# Mutating a nanobody against Elongin-B

The target is Elongin-B: MDVFLMIRRHKTTTIFMDAKESSTVFELKCIVEGIIKRQPEEQRLYKDDQLLNDGKTLGECGFTSQTARPQTPATVGLAFRADDTVEALLIEPFSSPRSFQM

The starting nanobody, numbered sequentially rather than by an antibody scheme: QLQLVESGGGLVQAGGSMRLSCAASGTIGNYYMGWHRQAPGKQRELVARIFKDITRYDDSVKGRFTISRDNTKNTVYLQMNSLKVEDTAVYYCAALVVDYSIGGNYERYWGQGTQVTVSS

Predicted structure:
């Protein structure tokens, strides 16, 4: 059974896609990785405000073919682990080859 | 404890082809499997990965490399075509094993690597 999804990240990313109700959350992350080039372990997926468990199927998370339809897709929230730590990002400099080793 | 053993590396002329193999000590059908490479003086980087039939490639190898697997042999392959000198690196097989807890606890396993050298 197909479910139709809108994957959204803070209004900056929107992906429309379909998936099987029997697919796991981890499988969905692998598909999303192919689009956004962020590996599954960096991704957080949400239904409403609830973090989705990688081992659960989309159906077990409450996405059904009757409610996640082509004209009215269900929303999946997307965040990255790095989104939580702007201050941590500022402490760990980018692309500084030898100062990283200090 | 999953063990990964790479083979198939060696010396090849630019424009040539080579196939790497990664034999796993256990069933890999539900695992996120991949190839990484590390060139001298560079960080280890993802080359390709496969989960079930879902593949991803680094842009530098797209169209030249193909990842595949044979679950009956617990083996992952990397077919490398149109090889370039810049493909020279140690190639590592990797597995990402998902712990089904909230937020996803992940264990990554590495092989020992196989040298690929592309000469001009």
């Amino acid at each position: 059974m197909d479910v139709f999804l809108m994957i959204r990240r803070h209004k900056t990313t929107t992906i429309f896609m379909d998936a099987k109700e029997s697919s796991t959350v981890f499988e969905l992350k692998c598909i999303v990785e192919g689009i956004i080039k962020r590996q599954p372990e960096e991704q957080r997926l949400y239904k409403d405000d609830q973090l989705l468990n990688d081992g659960k199927t989309l159906g077990e998370c409450g996405f059904t073919s009757q409610t996640a339809r082509p004209q009215t897709p269900a929303t999946v929230g997307l965040a990255f682990r790095a989104d939580d730590t702007v201050e941590a990002l500022l402490i760990e400099p980018f692309s500084s080859p030898r100062s990283f080793q200090m | 404890q999953l063990q990964l053993v790479e083979s198939g590396g060696g010396l090849v002329q630019a424009g040539g082809s080579m196939r790497l193999s990664c034999a796993a000590s256990g069933t890999i059908g539900n695992y996120y499997m991949g190839w990484h490479r590390q060139a001298p003086g560079k960080q280890r980087e993802l080359v390709a990965r496969i989960f079930k039939d879902i593949t991803r490639y680094d842009d530098s190898v797209k169209g030249r490399f193909t990842i595949s697997r044979d679950n009956t042999k617990n083996t992952v392959y990397l077919q490398m075509n149109s090889l370039k000198v810049e493909d020279t690196a140690v190639y590592y097989c990797a597995a990402l094993v998902v712990d089904y807890s909230i937020g996803g606890n992940y264990e990554r396993y590495w092989g020992q690597g196989t040298q690929v050298t592309v000469s001009s």

All structures and binding effects described here are computed predictions, and none has been measured in an experiment.

## Candidate 1: glycine 103 to serine

Mutating glycine 103 to serine in the binder is predicted to weaken binding. Gly103 sits in CDR3, the third binding loop, and only grazes the target's Leu51. With serine there, the nanobody cannot be placed confidently on the target. Glycine may allow a loop shape this design needs, but so faint a contact explains little. The starting design remains the parent.

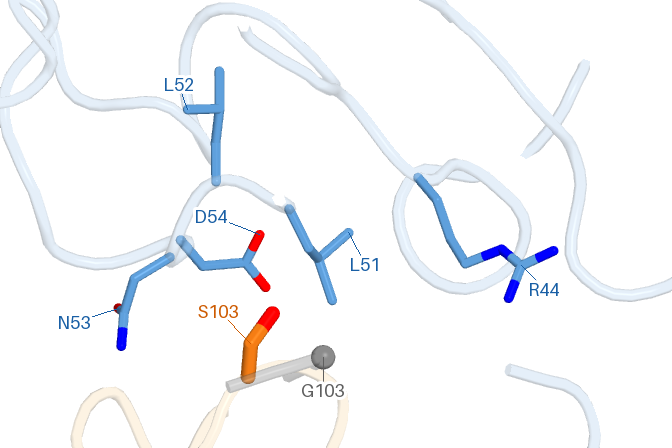
Glycine 103 to serine, with the old residue in gray, the new one in orange, and target residues Arg44, Leu51, Leu52, Asn53 and Asp54 in blue. Here and below, any dashes link polar atoms that lie close in one sampled model; only those that persist from model to model count as bonds in the text.

## Candidate 2: arginine 56 to asparagine and glycine 104 to tyrosine

With arginine 56 to asparagine and glycine 104 to tyrosine together, we'd expect stronger binding than the parent's. In CDR2, Arg56 lies against the target's Glu33 and Lys37, forming a salt bridge with Glu33. The shorter, neutral Asn56 still touches Glu33 and hydrogen bonds to it, as well as to the backbone of Cys30 and Gly34 in the same helix. In CDR3, Gly104 hardly reaches the target's Asp54, whereas Tyr104 rests against target residues Arg44, Leu51 and Arg81.

The nanobody also shifts. Its Arg49 loses a hydrogen bond to the target's Cys30 backbone and gains a salt bridge with Glu41, while its framework Asp59 pairs with the target's Lys37. Either mutation or both could account for the gain, and both go into the new parent.

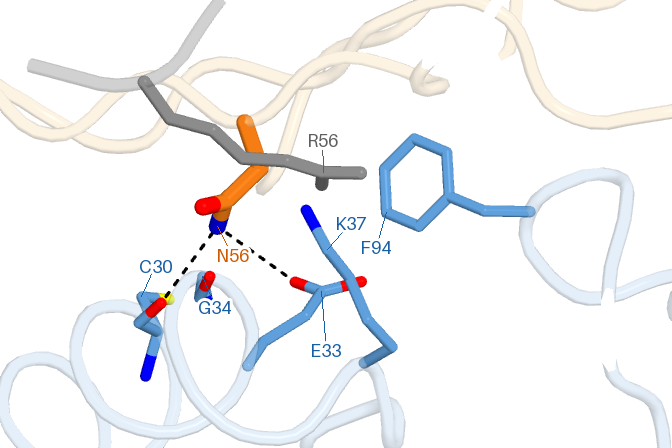
Arginine 56 to asparagine, with the target's Cys30, Glu33, Gly34 and Lys37.

## Candidate 3: aspartate 58 to phenylalanine and tyrosine 104 to glutamine

The candidate combining aspartate 58 to phenylalanine with tyrosine 104 to glutamine is predicted to perform far worse than the parent. The binder's Asp58, in CDR2, has no consistent target contact, while its Tyr104 lies against the target's Arg44, Leu51 and Arg81. No reliable bound arrangement emerges for the mutant. Removing the ring at 104 could be responsible, as could replacing a charge with a bulky hydrophobic group at 58. Neither mutation is kept.

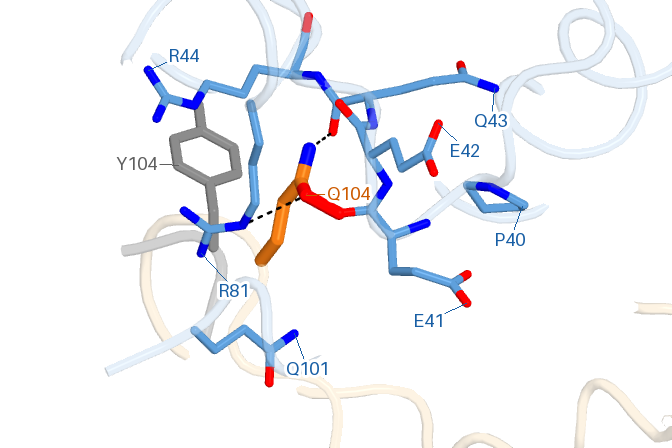
Tyrosine 104 to glutamine, with target residues including Glu41, Gln43, Arg44 and Arg81.

## Candidate 4: glycine 103 to serine

Here is the call for glycine 103 to serine on the current parent: predicted binding is up. Neither residue makes a lasting target contact from this CDR3 position, so the contacts don't explain the gain. The same mutation hurts in candidate 1, before Asn56 and Tyr104 are present, which shows how much an effect can depend on the surrounding sequence. Ser103 joins the parent.

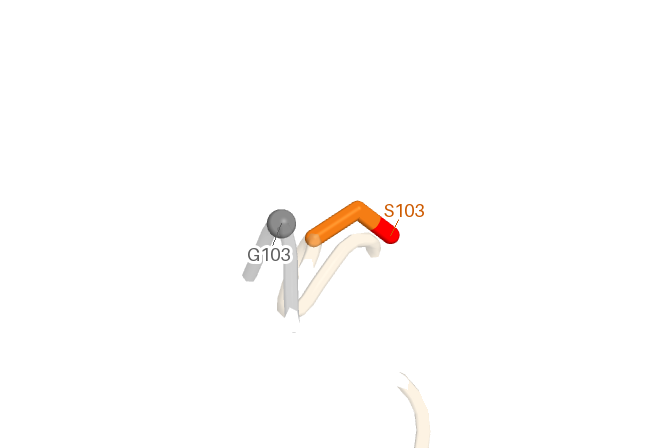
Glycine 103 to serine, with no target residue close enough to be drawn.

## Candidate 5: arginine 49 to leucine and asparagine 56 to tyrosine

Mutating arginine 49 to leucine and asparagine 56 to tyrosine greatly weakens modelled binding. In the parent's CDR2, Arg49 forms salt bridges with the target's Glu33 and Glu41 and hydrogen bonds to its Gln39, while Asn56 bonds to the target helix. Leucine cannot pair with an acid, and tyrosine may be too large for asparagine's place. The mutant has no convincing placement, and this pair alone cannot tell us which mutation costs more. The parent stays.

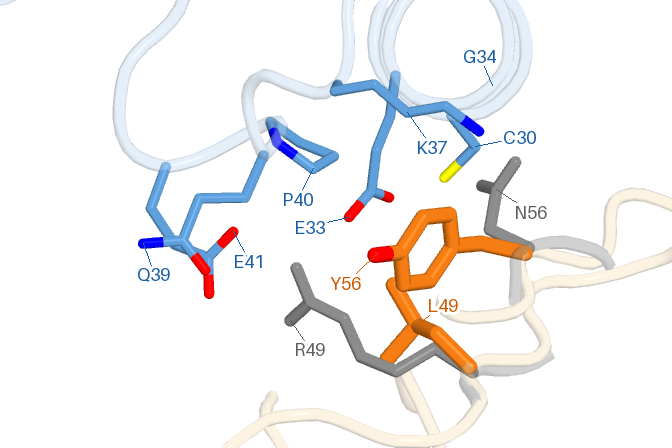
Arginine 49 to leucine and asparagine 56 to tyrosine, laid onto the parent's pose near the target's Cys30, Glu33, Gly34, Gln39 and Glu41.

## Candidate 6: tyrosine 31 to valine

For tyrosine 31 to valine, we'd expect binding about on par with the parent's. Neither side chain at this CDR1 position steadily engages the target, which probably explains the tolerance. The nanobody does move, and a backbone hydrogen bond between its Tyr100 and the target's Asn53 disappears at no clear net cost. The parent keeps Tyr31.

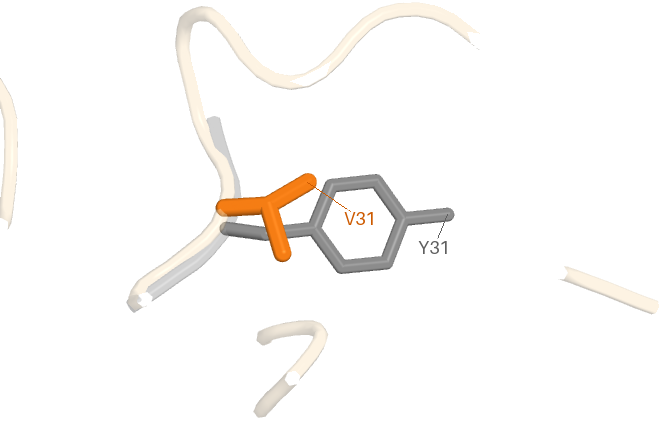
Tyrosine 31 to valine, with the parent laid onto the new pose and no target residue near enough to show.

## Candidate 7: tyrosine 100 to aspartate

Against the target, tyrosine 100 to aspartate is predicted to do far worse than the parent. Tyr100, in CDR3, rests on the target loop at Asp54 and Gly55 and has a backbone hydrogen bond with Asn53. With aspartate, no dependable complex is found. A likely reason is that the new negative charge repels the target's Asp54, perhaps compounded by losing the ring's packing. The mutation is dropped.

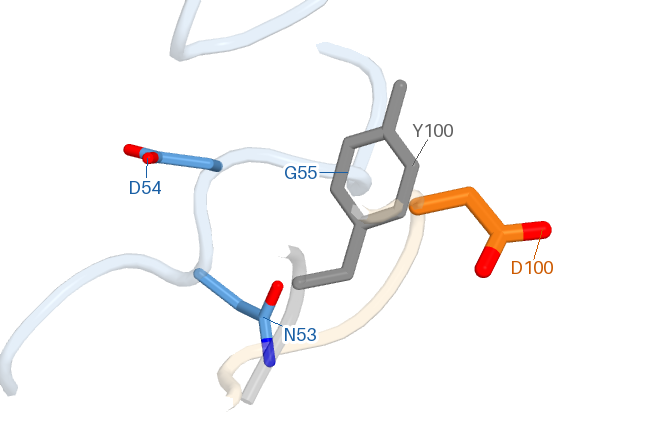
Tyrosine 100 to aspartate, laid onto the parent's pose beside the target's Asn53, Asp54 and Gly55.

## Candidate 8: valine 98 to leucine

The call for valine 98 to leucine is that predicted binding goes down. Val98, in CDR3, makes a hydrophobic contact with the target's Phe26, and so does leucine, so no lost contact accounts for the result. The compact valine may simply fit the space better than a longer side chain. Val98 stays.

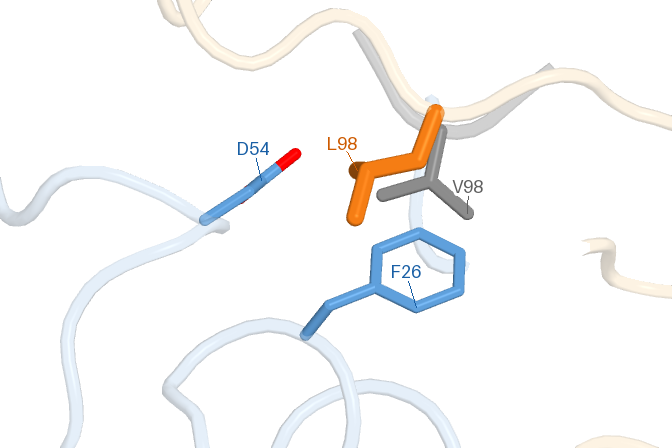
Valine 98 to leucine, with the target's Phe26 and Asp54.

## Candidate 9: valine 98 to tyrosine

Changing the binder's valine 98 to tyrosine is predicted to weaken binding sharply. Valine sits against the target's Phe26, but tyrosine finds no stable partner on the target, and the nanobody shifts. Together with the leucine result, this suggests that there is little spare room here. An aromatic residue on the target does not guarantee space for another ring beside it. The parent is unchanged.

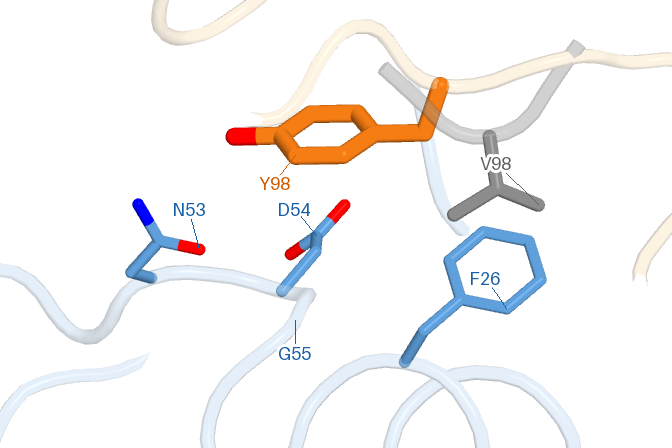
Valine 98 to tyrosine, with the target's Phe26, Asn53, Asp54 and Gly55.

## Candidate 10: tyrosine 106 to isoleucine

For tyrosine 106 to isoleucine, we'd expect much weaker binding than the parent's. Tyr106, in CDR3, presses against the target's Phe26 and Glu41 and hydrogen bonds to its Asp54. Isoleucine is hydrophobic but has neither the flat ring nor the hydroxyl, and the mutant's position on the target is uncertain. This partly nonpolar, partly acidic patch seems to suit tyrosine's mixed character, and Tyr106 is retained.

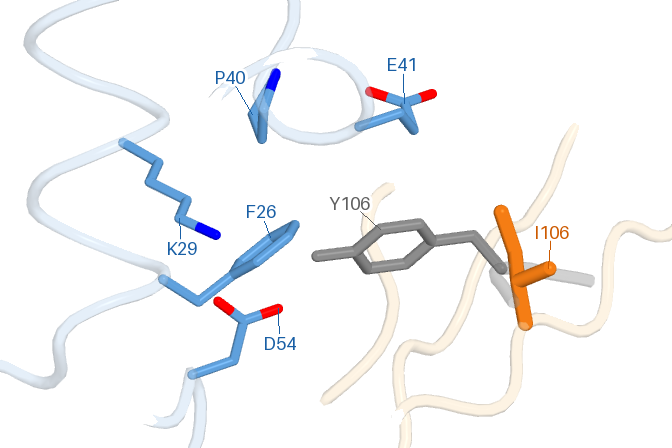
Tyrosine 106 to isoleucine, laid onto the parent's pose among the target's Phe26, Lys29, Pro40, Glu41 and Asp54.

## Candidate 11: tyrosine 104 to arginine

The tyrosine 104 to arginine candidate is predicted to perform about as well as the parent. In this parent, Tyr104 leans only on the target's Leu51, and arginine makes no persistent contact in its place. That packing therefore appears to contribute little in this background, which is a reason not to blame candidate 3 on the missing ring alone. Tyr104 remains.

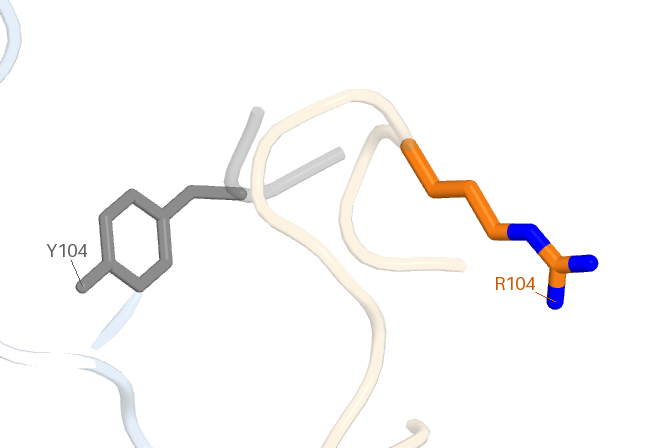
Tyrosine 104 to arginine, with the parent laid onto the new pose and no target residue close enough to appear.

## Candidate 12: tyrosine 100 to arginine

Here is the call for tyrosine 100 to arginine: computed binding is up. Tyr100 contacts the target's Asp54 and Gly55 and has a backbone hydrogen bond with Asn53, whereas Arg100 keeps only the contact with Gly55. The binder's Tyr104 also comes away from the target's Leu51.

These losses don't explain an improvement. A positive charge may be favorable near the target's Asp54, which would fit the poor result with aspartate, although Arg100 forms no salt bridge in the model. Arg100 is carried forward.

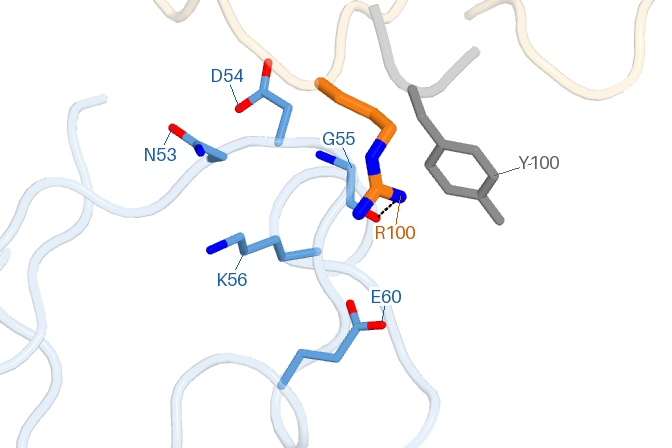
Tyrosine 100 to arginine, with the target's Asn53, Asp54, Gly55, Lys56 and Glu60.

## Candidate 13: asparagine 56 to isoleucine and arginine 100 to leucine

Mutating asparagine 56 to isoleucine along with arginine 100 to leucine greatly weakens predicted binding. Ile56 touches the target's Glu33 and Gly34, but its side chain cannot make asparagine's hydrogen bonds. Leu100 covers the target's Asp54 as well as Gly55, but carries no charge. The nanobody repositions, and its Arg108 gains a hydrogen bond to the target's Gln39. The new contacts apparently cannot replace the lost polar chemistry, though each mutation's share is unknown. Both are discarded.

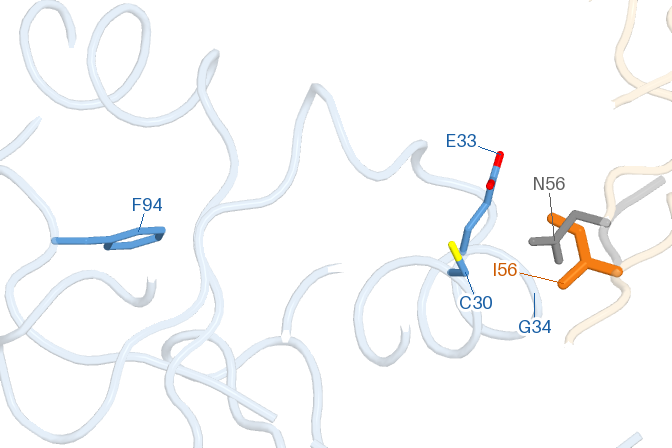
Asparagine 56 to isoleucine, with the target's Cys30, Glu33, Gly34 and Phe94.

## Candidate 14: tyrosine 32 to leucine and serine 103 to threonine

With tyrosine 32 to leucine and serine 103 to threonine, we'd expect far weaker binding than the parent's. Tyr32, in CDR1, spans the target's Phe26, Cys30, Glu33 and Pro40 and hydrogen bonds to Glu33. Leucine reaches only Phe26 and Pro40. The binder's Ser103 lightly brushes the target's Lys29, Gln43, Leu51, Leu52 and Asp54, while threonine has no regular contact. The loss at position 32 looks the likelier cause, but it is not tested alone, and position 103 has already mattered without firm contacts. The parent stands.

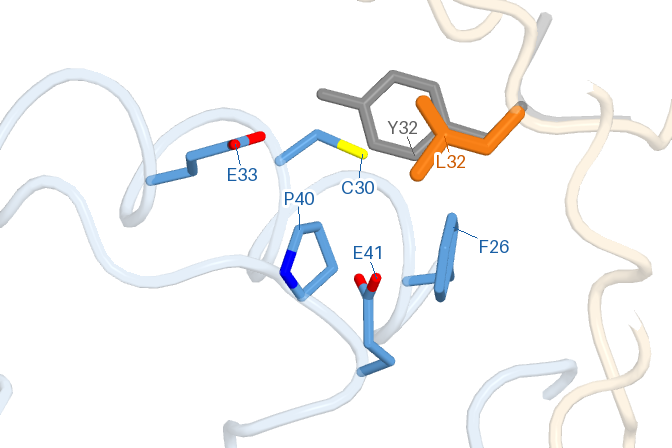
Tyrosine 32 to leucine, with the target's Phe26, Cys30, Glu33, Pro40 and Glu41.

## Candidate 15: arginine 49 to valine

Against the target, arginine 49 to valine is predicted to fare far worse than the parent. The binder's Arg49 forms salt bridges with the target's Glu33 and Glu41. Valine has neither the reach nor the charge to do this, and the mutant yields no trustworthy complex. As a single mutation, it points to Arg49 as an anchor of the interface. The parent keeps its arginine.

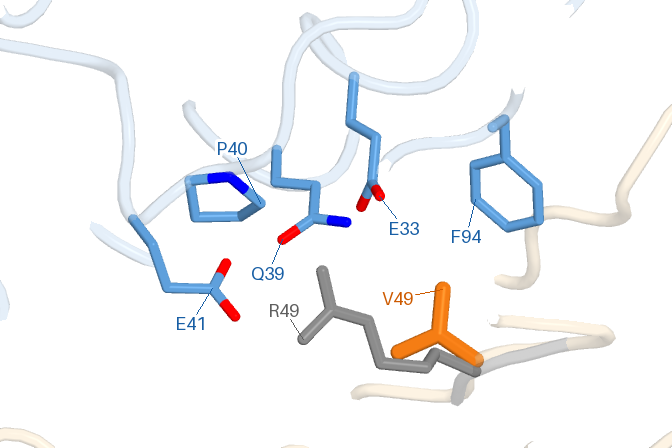
Arginine 49 to valine, laid onto the parent's pose near the target's Glu33, Gln39, Pro40 and Glu41.

## Candidate 16: asparagine 56 to threonine

The call for asparagine 56 to threonine is a steep drop in predicted binding. Thr56 still touches the target's Glu33, but the hydrogen bonds to that residue and to the backbone of Cys30 and Gly34 are gone. Being small and polar is apparently not enough. Asparagine's amide probably has the reach and geometry to meet this helix in a way that threonine's hydroxyl cannot. Asn56 stays.

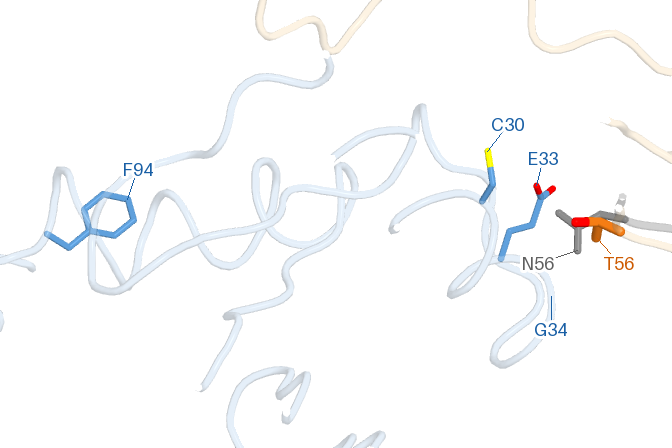
Asparagine 56 to threonine, with the target's Cys30, Glu33, Gly34 and Phe94.

## Candidate 17: arginine 49 to leucine

Mutating arginine 49 to leucine on its own is predicted to weaken binding severely. Leucine cannot maintain the salt bridges with the target's Glu33 and Glu41, and the nanobody has no well-defined placement. The agreement with valine suggests that a hydrophobic side chain is no substitute for a long, charged one here. This mutation could also suffice to explain candidate 5, leaving the effect of tyrosine at 56 unresolved. It is not kept.

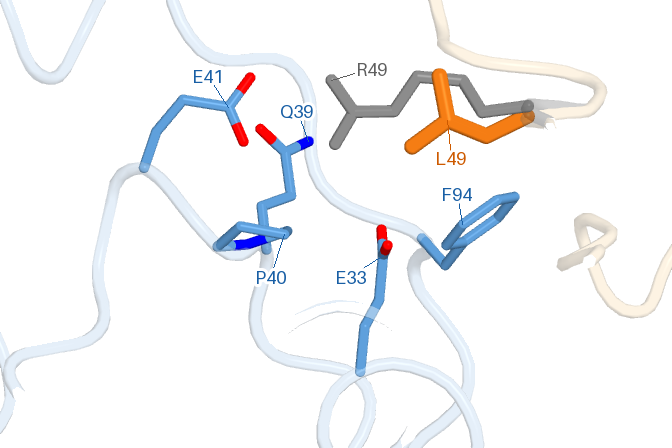
Arginine 49 to leucine, laid onto the parent's pose near the target's Glu33, Gln39, Pro40 and Glu41.

## The resulting design and what Elongin-B favors

The best design overall is candidate 12: QLQLVESGGGLVQAGGSMRLSCAASGTIGNYYMGWHRQAPGKQRELVARIFKDITNYDDSVKGRFTISRDNTKNTVYLQMNSLKVEDTAVYYCAALVVDRSISYNYERYWGQGTQVTVSS

It carries arginine 56 to asparagine, tyrosine 100 to arginine, glycine 103 to serine and glycine 104 to tyrosine. It is predicted to bind far better than the starting design, with moderate confidence in the modelled interface.

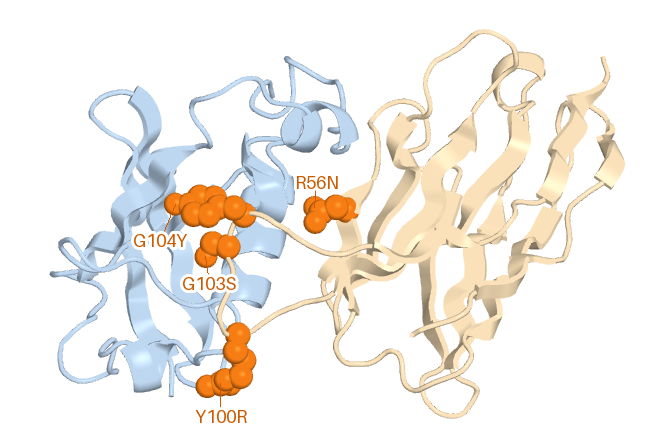
The whole final complex, with Elongin-B in pale blue, the nanobody in pale orange and the side chains that differ from the start as orange spheres.

The predictions favor a binder that covers the target's Phe26 and Cys30 with well-fitted side chains and meets the surrounding acids with positive charges and hydrogen bonds. Single mutations give the clearest support to a long, positive Arg49 for the target's Glu33 and Glu41, the Asn56 amide for its helix, a compact Val98 against its Phe26, and Tyr106 linking that patch to its Asp54. Arginine is the best residue tried at binder position 100, possibly because of its charge.

The binder's Tyr32 also looks important, though it is only changed as part of a pair. Its Phe51, Ile54 and Leu96 add packing, and its Lys52, Asp59 and Arg108 pair with the target's Glu27, Lys37 and Glu41 respectively, but none of these is tested by mutation. Binder positions 31 and 104 each tolerate the single substitution tried, while serine at 103 helps only in the background containing Asn56 and Tyr104.

On the binder, the predictions argue against hydrophobic replacements for Arg49, giving up the amide at 56, extra bulk at 98, a negative charge at 100, and trading Tyr106, or probably Tyr32, for an aliphatic side chain.